# A nanobody against an oxidoreductase: questions at the interface

The chemical problem here is a surface of two characters. Much of the target site is greasy: strand residues such as Val87, Tyr136 and Leu138 lie near helix residues such as Ala24, Ala27 and Leu28. Around them sit basic side chains, among them Arg3, Lys31, Arg164 and Arg165. A binder has to cover the oily part without ignoring the charge.

The target is an SDR family NAD(P)-dependent oxidoreductase from Gammaproteobacteria, possibly one domain of it. The binder is a nanobody, which meets its target mainly through three loops. Everything below, structures and outcomes alike, is computed; nothing has been measured in an assay.

Target sequence: MTRYVLRDRVIAITGATGGLGRAAAIALRGKGAKLVLLDLDRDSLNALAIDLGGPGVAAGWVADACSLQSLEAALKHAAGHFGGIDVVIAGAGIGSPESLESMEPAAFDRVVDINLNGVWRTFRAALPYVKARQGYLLAISSMAALAFAWSSSPRASGWGVFIRRSSRRR

Starting binder sequence: QVQLQESGGGLVQAGGSLRLSCAASGSTDDIVLAGWYRQAPGKQREFVAISIFEITLAAGSVKGRFTISRDNAKNTVYLQMNSLEPEDTAVYYCNVIVGAYLYWGQGTQVTVSA

A model of the two together, with the target as the first chain:
């Protein structure tokens, strides 16, 4: 719990203005982390960044988890702003508590695209920065079965390891 | 091999408290993430609380009543549940990410009687 010191670490959060993302941003700022806030709405990002202490410690970039290029551009600018990125938390996701019976196929496909493919795009875009800092790529989602983690070891050998989904045997 | 042992569940009257424990053994790697989830009969599993590094987050329905914590010396994750309501009745599951692997407990029943 106390093995990774958060003070002055640069932590990027996708979905930063949403429920879990905002809560995570507030808690991490309280531990002294600097924040890269990523979401779709510029005004919400600006408001959150100001609430968290302004651009020296928290700043927002518009990024769309559905677009790898959008994430790459945002993370490049953010890494330039803070001098690098240590941790990325993929918090961009939609909670869709609809039952299997009631969910339309297109709605399910959107949930998978955002919550799974969007996590992959986020990790892919962030990997060069996080690898350089030997940091972490983490995902949080209401779909706990899709939780992912990646940890680097020293230079050139740190990798995200495939994380088994929750698969309780019944 | 990492093994999780959950305990602390049981029957309690509404308004009461329970503390769930999830003890991890078999690894010296850092716990990056620990969480508690619950599944009520006929419902999907839902998020309760999560601990990421030094921060904690809780679902809105339990915020202020449930607190996740850790004891590094015992390599144990806790869920302190206060002001329990019948709607909190469920099987509670812990999970942890240690190294690069996600581990789940087998679950512990919590029953809150009116």
């Amino acid at each position: 719990m106390t093995r990774y010191v958060l003070r002055d670490r640069v932590i990027a959060i996708t979905g930063a203005t949403g429920g879990l993302g905002r809560a995570a941003a507030i808690a991490l700022r309280g531990k002294g982390a600097k924040l890269v806030l990523l979401d779709l709405d510029r005004d919400s990002l600006n408001a959150l960044a100001i609430d968290l202490g302004g651009p020296g410690v928290a700043a927002g970039w518009v990024a769309d988890a559905c677009s790898l290029q959008s994430l790459e551009a945002a993370l490049k600018h953010a890494a330039g702003h803070f001098g690098g990125i240590d941790v990325v938390i993929a918090g961009a996701g939609i909670g869709s508590p609809e039952s299997l019976e009631s969910m339309e196929p297109a709605a399910f496909d959107r949930v998978v695209d955002i919550n799974l493919n969007g996590v992959w795009r986020t990790f892919r875009a962030a990997l060069p920065y996080v690898k350089a800092r030997q940091g972490y790529l983490l995902a949080i989602s209401s779909m706990a079965a899709l939780a992912f983690a990646w940890s680097s070891s020293p230079r050139a050998s740190g990798w995200g390891v495939f994380i088994r989904r929750s698969s309780r045997r019944r | 091999q990492v093994q999780l042992q959950e305990s602390g569940g049981g029957l309690v009257q509404a308004g009461g408290s329970l503390r769930l424990s999830c003890a991890a053994s078999g690894s010296t790697d850092d716990i990056v993430l620990a969480g508690w989830y619950r599944q009520a009969p006929g419902k999907q599993r839902e998020f309760v609380a999560i601990s990421i590094f030094e921060i904690t987050l809780a679902a809105g329905s339990v915020k202020g009543r449930f607190t996740i914590s850790r004891d590094n010396a015992k390599n144990t994750v806790y869920l302190q549940m206060n002001s329990l309501e019948p709607e909190d009745t469920a099987v509670y599951y812990c999970n942890v990410i240690v190294g690069a692997y996600l581990y789940w407990g087998q679950g512990t029943q919590v029953t809150v009687s009116a």

Residues are numbered sequentially along each chain, not by an antibody scheme. In the starting model, the binder's second loop does much of the work: Phe53 covers the target's Tyr4, Leu6, Val87, Tyr136 and Leu138, Glu54 lies against Lys31, and Ile55 and Leu57 rest on the helix around Ala24. From the first loop, Val32 meets Tyr136 and Leu138. From the third, Ile97 meets Ala149. Each trial alters the working design, meaning the best so far.

## The third loop and the charged edge

Trial 1. Rate leucine 102 to serine: is it predicted to help, hurt, or stay neutral? Leu102 is in the binder's third loop and has no steady contact with the target.

Result: It helps, by prediction, and the substitution is carried forward. Ser102 only lightly touches the target's Phe148 and Ser151, but the pose shifts, and the binder's Arg45 and Trp104 now meet Ala145 while Ile50 meets Ile140. A small polar side chain probably suits this spot better than an oily one with nothing to cover.

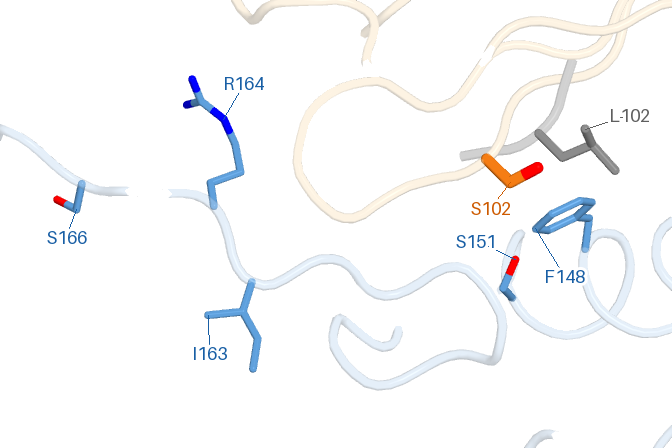
Close-up of leucine 102 to serine, with the old side chain gray, the new one orange and the target's Phe148, Ser151, Ile163, Arg164 and Ser166 blue. Each close-up shows one of several predicted models, with close polar atoms joined by dashes; some don't hold up in repeat predictions, and the text doesn't count them.

Trial 2. After aspartate 30 to proline, glutamate 54 to tyrosine and serine 102 to glutamate, is the binder predicted to bind more or less avidly? Asp30, in the first loop, grazes the target's Thr2 and Arg164. Glu54, in the second, forms a salt bridge with Arg3 and lies against Leu6 and Lys31. Ser102 has only its light contacts.

Result: Far less avidly, it seems, so the working design stands. The model gives no trustworthy placement for this variant, and so no new contacts to read. Losing the negative charge of Glu54 beside basic residues may contribute, but the three substitutions cannot be separated.

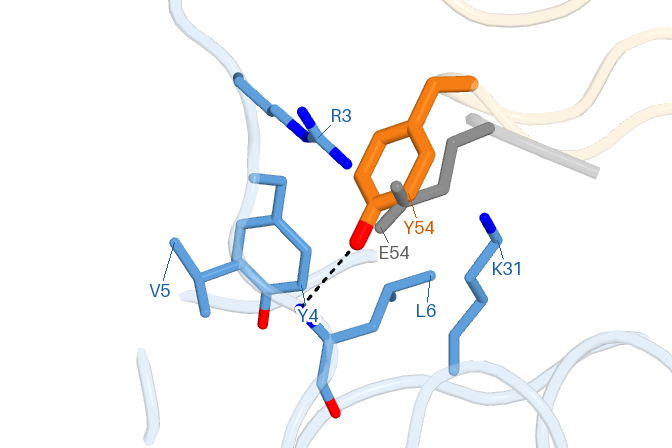
Close-up of glutamate 54 to tyrosine, with the target's Arg3, Tyr4, Val5, Leu6 and Lys31.

Trial 3. True or false: aspartate 29 to tyrosine, glutamate 54 to isoleucine and isoleucine 55 to tyrosine together would cost the binder some of its predicted binding. Asp29, in the first loop, has no steady partner. Glu54 has its salt bridge with the target's Arg3, and Ile55 beside it covers Ala27, Leu28 and Lys31.

Result: True; the predicted loss is large, and the working design is unchanged. Again the placement is too uncertain to yield contacts. Isoleucine cannot replace the charge of Glu54, which is one possible reason among three changes.

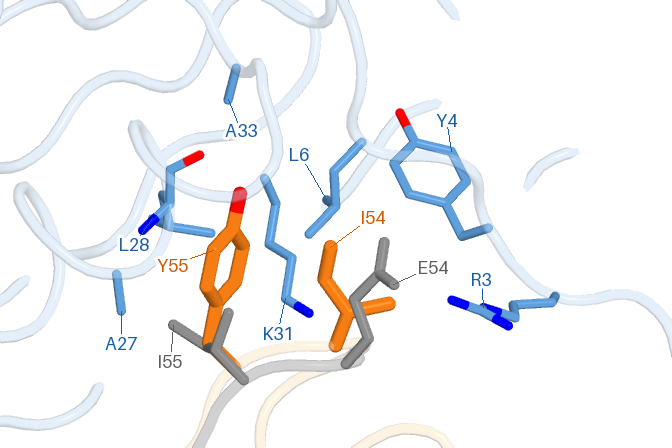
Close-up of isoleucine 55 to tyrosine and glutamate 54 to isoleucine, laid onto the earlier design's pose, with the target's Arg3, Tyr4, Leu6, Ala27, Leu28, Lys31 and Ala33.

Trial 4. Rate valine 32 to proline, isoleucine 55 to valine and alanine 100 to serine, made together: helpful, harmful, or neutral? Val32 covers the target's Tyr136 and Leu138, and Ile55 covers Ala27, Leu28 and Lys31. Ala100, in the third loop, lightly touches Ala156, Gly160 and Val161.

Result: Helpful, by prediction, and all three are carried forward. Pro32 and Val55 keep the contacts of the residues they replace, while Ser100 grazes Val161, Ile163 and Arg164. The pose shifts, Ile52 reaches Ile89, and Glu54 now pairs with Lys31. That charge pairing may help, though no single substitution can take the credit.

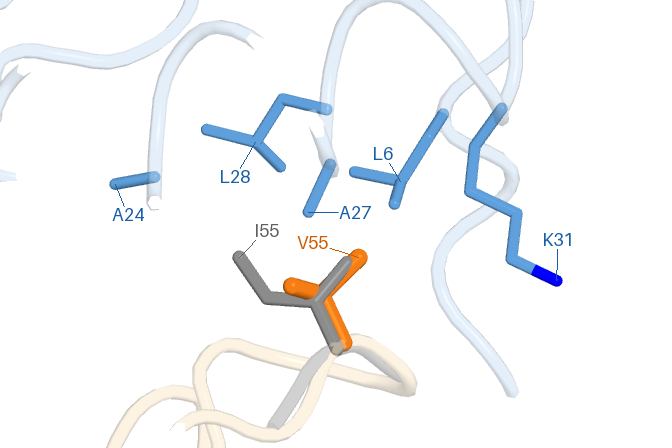
Close-up of isoleucine 55 to valine, with the target's Leu6, Ala24, Ala27, Leu28 and Lys31.

## The third loop beside the arginines

Trial 5. After aspartate 30 to glycine, glycine 99 to aspartate and serine 100 to aspartate, is binding predicted to be more or less avid? Asp30 lightly touches the target's Met1, Thr2 and Tyr136. In the third loop, Gly99 grazes Ile163, and Ser100 grazes Val161, Ile163 and Arg164.

Result: Less avid, it seems, and the working design stays. Asp100 does settle against Ile163 and Arg165, but Gly30 and Asp99 have no steady contact, and the pose moves. Glycine has no side chain with which to replace Asp30's touches, which may offset any gain from charge near the arginines.

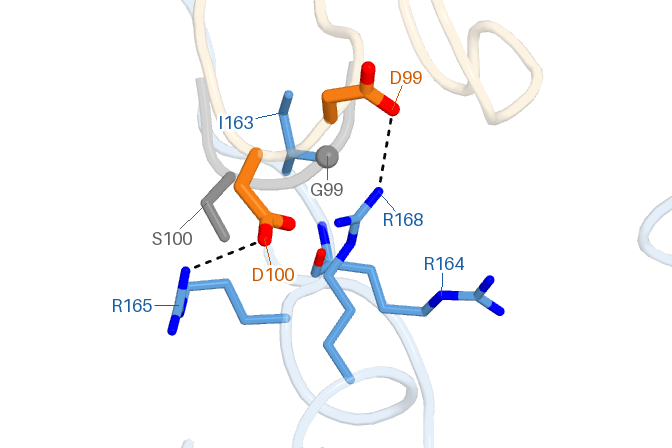
Close-up of serine 100 to aspartate and glycine 99 to aspartate, with the target's Ile163, Arg164, Arg165 and Arg168.

Trial 6. True or false: serine 100 to leucine with serine 102 to phenylalanine would cost the binder some of its predicted binding. Both serines make only light contacts, Ser100 with the target's Val161, Ile163 and Arg164, and Ser102 with Trp159 and Val161.

Result: True, binding is predicted to drop, and neither substitution is kept. Leu100 now covers Trp150 and Phe102 covers Ala145, in a shifted pose. The extra greasy contact does not pay off overall; perhaps the bulkier side chains fit poorly here.

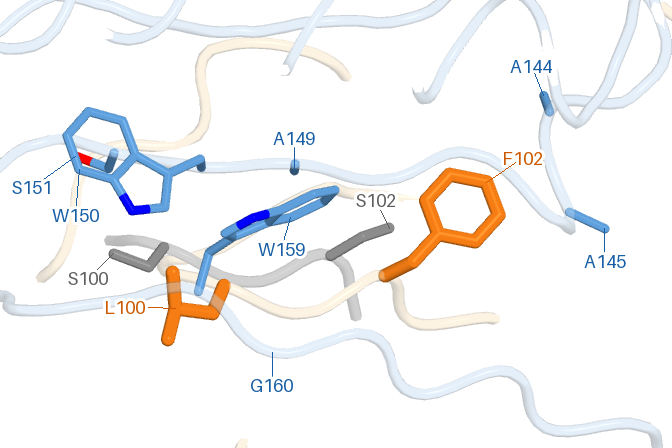
Close-up of serine 100 to leucine and serine 102 to phenylalanine, with the target's Ala144, Ala145, Ala149, Trp150, Ser151, Trp159 and Gly160.

Trial 7. Rate proline 32 to valine with serine 102 to leucine: a predicted help, hurt, or neither? Pro32 covers the target's Tyr136 and Leu138, while Ser102 lightly touches Trp159 and Val161.

Result: It hurts, and the predicted loss is large; the working design remains. Val32 keeps both of its contacts, but Leu102 has no steady partner and the pose shifts. An oily side chain left without a greasy surface may be part of the cause, though the contacts do not account for so large a drop.

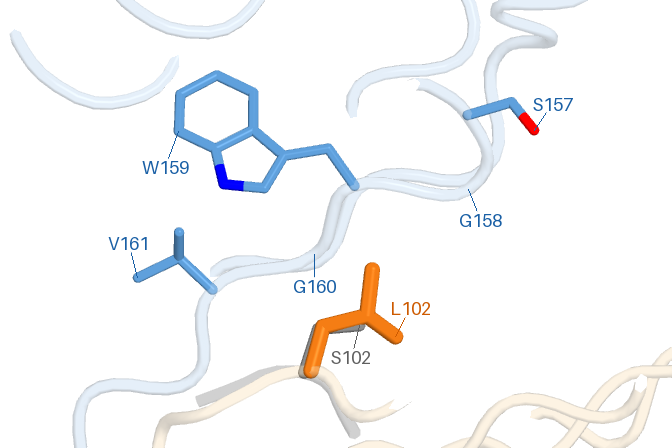
Close-up of serine 102 to leucine, with the target's Ser157, Gly158, Trp159, Gly160 and Val161.

## The greasy strands

Trial 8. After phenylalanine 53 to leucine, leucine 57 to tyrosine and glycine 99 to serine, does the model expect more or less avid binding? Phe53 covers the target's Tyr4, Leu6, Val87, Tyr136 and Leu138. Leu57, at the far end of the same loop, covers Ala23 and Ala24, and Gly99 grazes Ile163.

Result: Far less avid, it seems, and nothing is carried forward. No reliable placement emerges, so the new contacts are unknown. Leucine is smaller than phenylalanine and lacks its ring, so it may fill the greasy patch less well, but the other two changes could matter too.

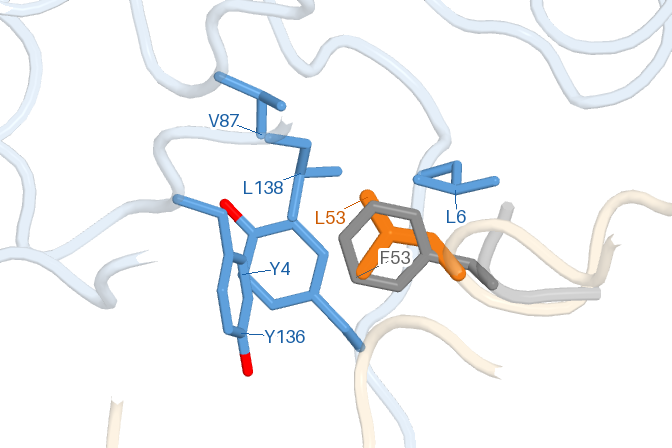
Close-up of phenylalanine 53 to leucine, with the target's Tyr4, Leu6, Val87, Tyr136 and Leu138.

Trial 9. True or false: leucine 33 to glutamine, phenylalanine 53 to glutamine and glycine 99 to proline would together cost the binder predicted binding. Leu33, in the first loop, covers the target's Leu138. Phe53 covers its five-residue patch, and Gly99 still only grazes Ile163.

Result: True, with a large predicted loss; the working design holds. The model again offers no dependable pose. Glutamine is polar and a poor match for oily surroundings, a likely factor at positions 33 and 53, although the trial does not isolate either.

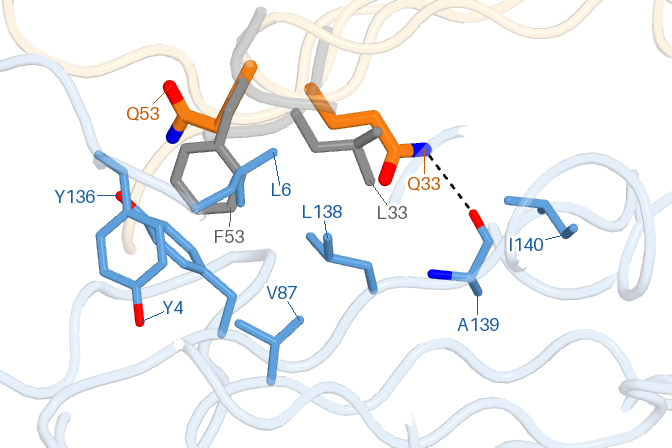
Close-up of phenylalanine 53 to glutamine and leucine 33 to glutamine, with the target's Tyr4, Leu6, Val87, Tyr136, Leu138, Ala139 and Ile140.

Trial 10. Rate isoleucine 52 to phenylalanine, phenylalanine 53 to leucine and tyrosine 103 to asparagine: help, hurt, or neutral by prediction? Ile52, in the second loop, covers the target's Ile89, and Phe53 covers its usual patch. Tyr103, in the third loop, has no steady contact.

Result: Hurt, and by a wide predicted margin, so the working design is kept. Phe52 gains Leu28 and Leu138, but Leu53 no longer holds Val87 or Leu138. The pose shifts, Pro32 loses Leu138, and Glu54 loses its salt bridge with Lys31. Shrinking the side chain at 53 may weaken the greasy core, with the credit still shared among three changes.

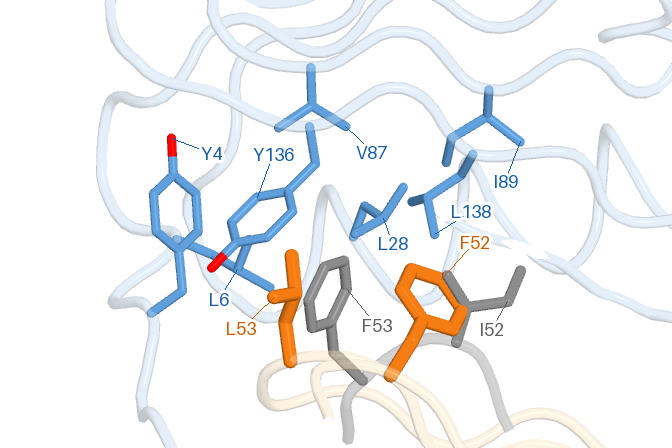
Close-up of phenylalanine 53 to leucine and isoleucine 52 to phenylalanine, with the target's Tyr4, Leu6, Leu28, Val87, Ile89, Tyr136 and Leu138.

## Back to the third and first loops

Trial 11. After serine 100 to alanine alone, is the binder predicted to hold the target more or less avidly? Ser100 has light contacts with the target's Val161, Ile163 and Arg164.

Result: Apparently neither; predicted binding looks about the same, and the working design keeps its serine. Ala100 lightly touches Gly160 and Val161 in a shifted pose. Both side chains are small and neither is firmly held, so the hydroxyl group probably matters little.

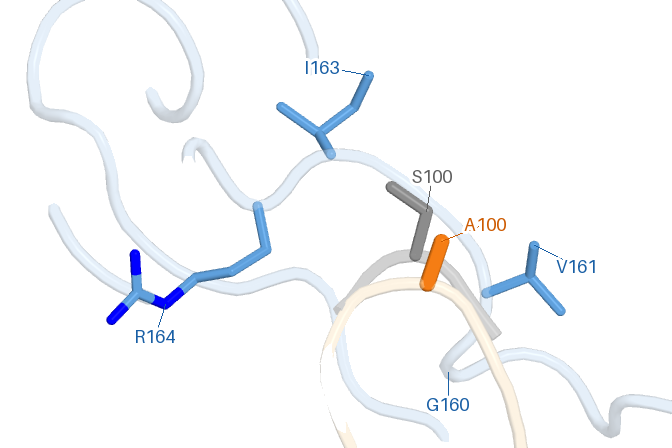
Close-up of serine 100 to alanine, with the target's Gly160, Val161, Ile163 and Arg164.

Trial 12. True or false: leucine 33 to tyrosine would cost the binder some of its predicted binding. Leu33 covers the target's Leu138.

Result: True, binding is predicted to fall, and leucine stays. Tyr33 has no steady contact, although Ile97 in the third loop gains Phe162. Tyrosine is larger and more polar than leucine, and probably fits less easily against this oily strand.

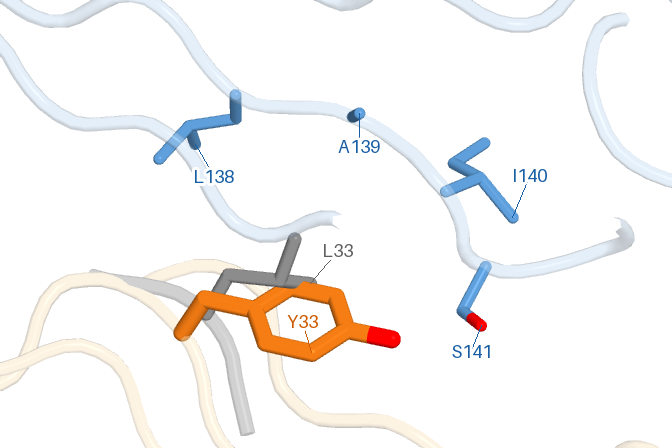
Close-up of leucine 33 to tyrosine, with the target's Leu138, Ala139, Ile140 and Ser141.

## The lysine corner

Trial 13. Rate glutamate 54 to glycine: predicted to help, hurt, or do neither? Glu54 forms a salt bridge with the target's Lys31 and also lies against Leu6.

Result: It hurts, by prediction, and glutamate is retained. Gly54 has no steady contact, and the pose shifts. With no side chain, glycine gives up both the charge and the cover, and here no other substitution shares the blame.

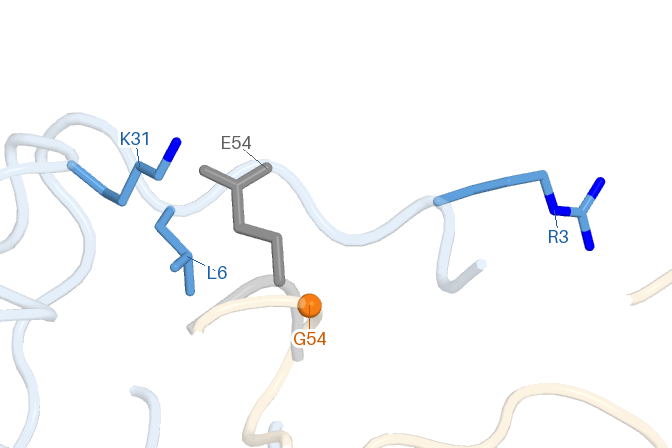
Close-up of glutamate 54 to glycine, with the target's Arg3, Leu6 and Lys31.

Trial 14. After glutamate 54 to tryptophan, is predicted binding more or less avid? The starting point is the same: a salt bridge with the target's Lys31, and contact with Leu6.

Result: Less avid, it seems, so glutamate stays again. Trp54 covers Arg3, Leu6 and Lys31, and its side chain hydrogen-bonds to the backbone of Tyr4, yet the pose shifts. Contact alone does not appear to make up for the missing negative charge.

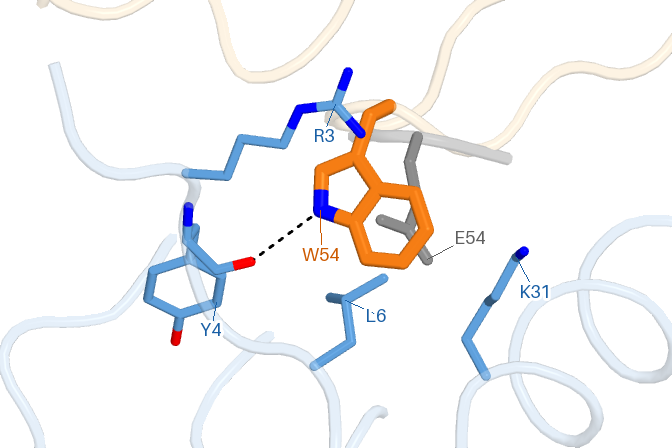
Close-up of glutamate 54 to tryptophan, with the target's Arg3, Tyr4, Leu6 and Lys31.

## Between the third loop and the helix

Trial 15. True or false: serine 102 to phenylalanine, on its own, would cost the binder predicted binding. Ser102 lightly touches the target's Trp159 and Val161.

Result: True, a loss is predicted, and serine is kept. Phe102 finds no steady partner, and the pose shifts. A large greasy ring without a surface to cover is a plausible burden.

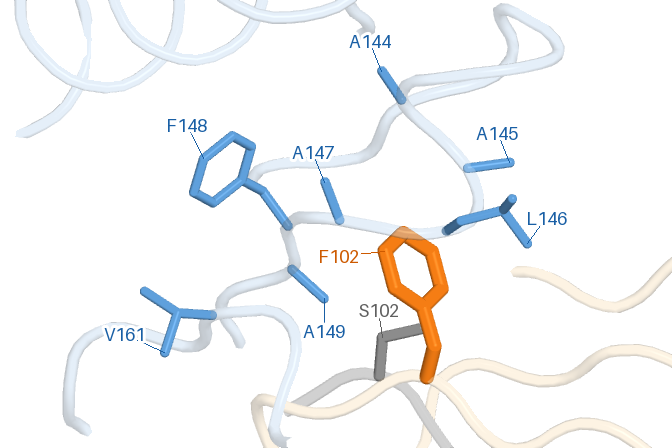
Close-up of serine 102 to phenylalanine, with the target's Ala144, Ala145, Leu146, Ala147, Phe148, Ala149 and Val161.

Trial 16. Rate leucine 57 to phenylalanine: a predicted help, hurt, or neutral change? Leu57 covers Ala23 and Ala24 on the target's helix.

Result: A hurt, by prediction, and leucine remains. Phe57 touches the same two alanines, but Glu54 loses its salt bridge with Lys31. The larger ring may crowd this spot and disturb its neighbor.

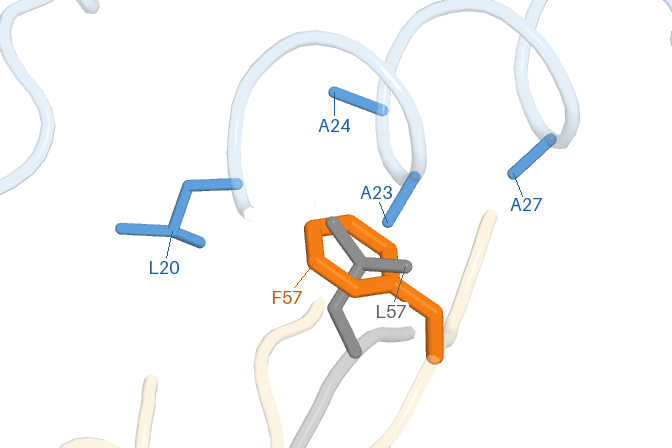
Close-up of leucine 57 to phenylalanine, with the target's Leu20, Ala23, Ala24 and Ala27.

Trial 17. After isoleucine 97 to proline and glycine 99 to aspartate, is the binder predicted to bind more or less avidly? Ile97 covers the target's Val161, and Gly99 grazes Ile163, both from the third loop.

Result: More avidly, it seems, and both substitutions enter the working design. Pro97 covers Gly160 as well as Val161, and Asp99 lightly touches Phe162, Ile163 and Arg164. Asp30 now rests on Tyr136, while Ile52 loses Ile89. A negative charge near Arg164 may help, but the pair is not separated.

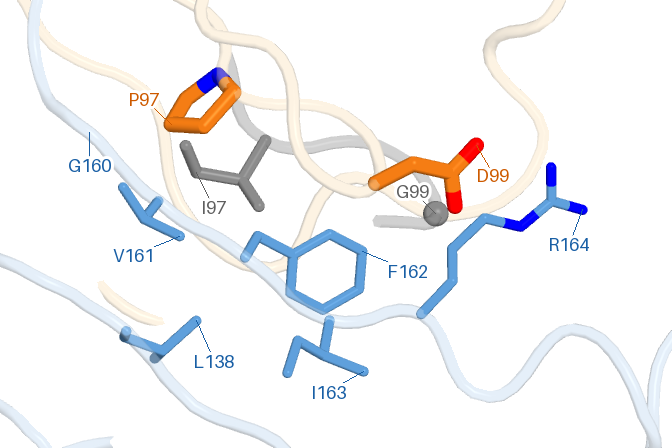
Close-up of isoleucine 97 to proline and glycine 99 to aspartate, with the target's Leu138, Gly160, Val161, Phe162, Ile163 and Arg164.

## The whole interface

The working design after trial 17 is the overall best, and its predicted binding is far better than that of the starting design. It carries proline 32, valine 55, proline 97, aspartate 99, serine 100 and serine 102.

Final binder sequence: QVQLQESGGGLVQAGGSLRLSCAASGSTDDIPLAGWYRQAPGKQREFVAISIFEVTLAAGSVKGRFTISRDNAKNTVYLQMNSLEPEDTAVYYCNVPVDSYSYWGQGTQVTVSA

In this model, Glu54 forms salt bridges with both Arg3 and Lys31 of the target, Asp30 hydrogen-bonds to Tyr136, and the side chain of Ser102 hydrogen-bonds to the backbone of Gly158.

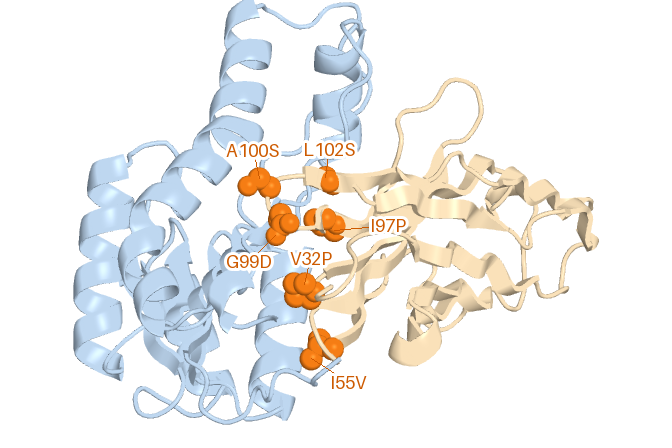
The whole final complex, with the target pale blue, the binder pale orange, and the side chains that differ from the start shown as orange spheres.

## What this target wants from a binder

The predictions favor a greasy center with an acidic neighbor. At position 53 they favor phenylalanine over the strand patch: leucine and glutamine there appear only in variants that fall far behind, though always alongside other changes. At 54 they favor glutamate facing Arg3 and Lys31. Glycine and tryptophan each lose when tested alone, and tyrosine and isoleucine sit in losing groups.

Leucine is favored at 33 and 57, where a single change to tyrosine or phenylalanine, respectively, is predicted to hurt. At 102 the favored side chain is small and polar: serine improves on leucine by itself, and phenylalanine by itself loses. Position 100 accepts serine or alanine about equally.

Other lessons are less certain. Proline 32 and valine 55 arrive together with serine 100, and proline 97 arrives with aspartate 99, so their separate worth is unknown. Aspartate 99 also appears in a losing group, so its value may depend on its company.

What to avoid, on these predictions, is removing the acid at 54, putting polar groups into the greasy center, or adding bulk at 33, 57 or 102 in the hope that more surface means better binding.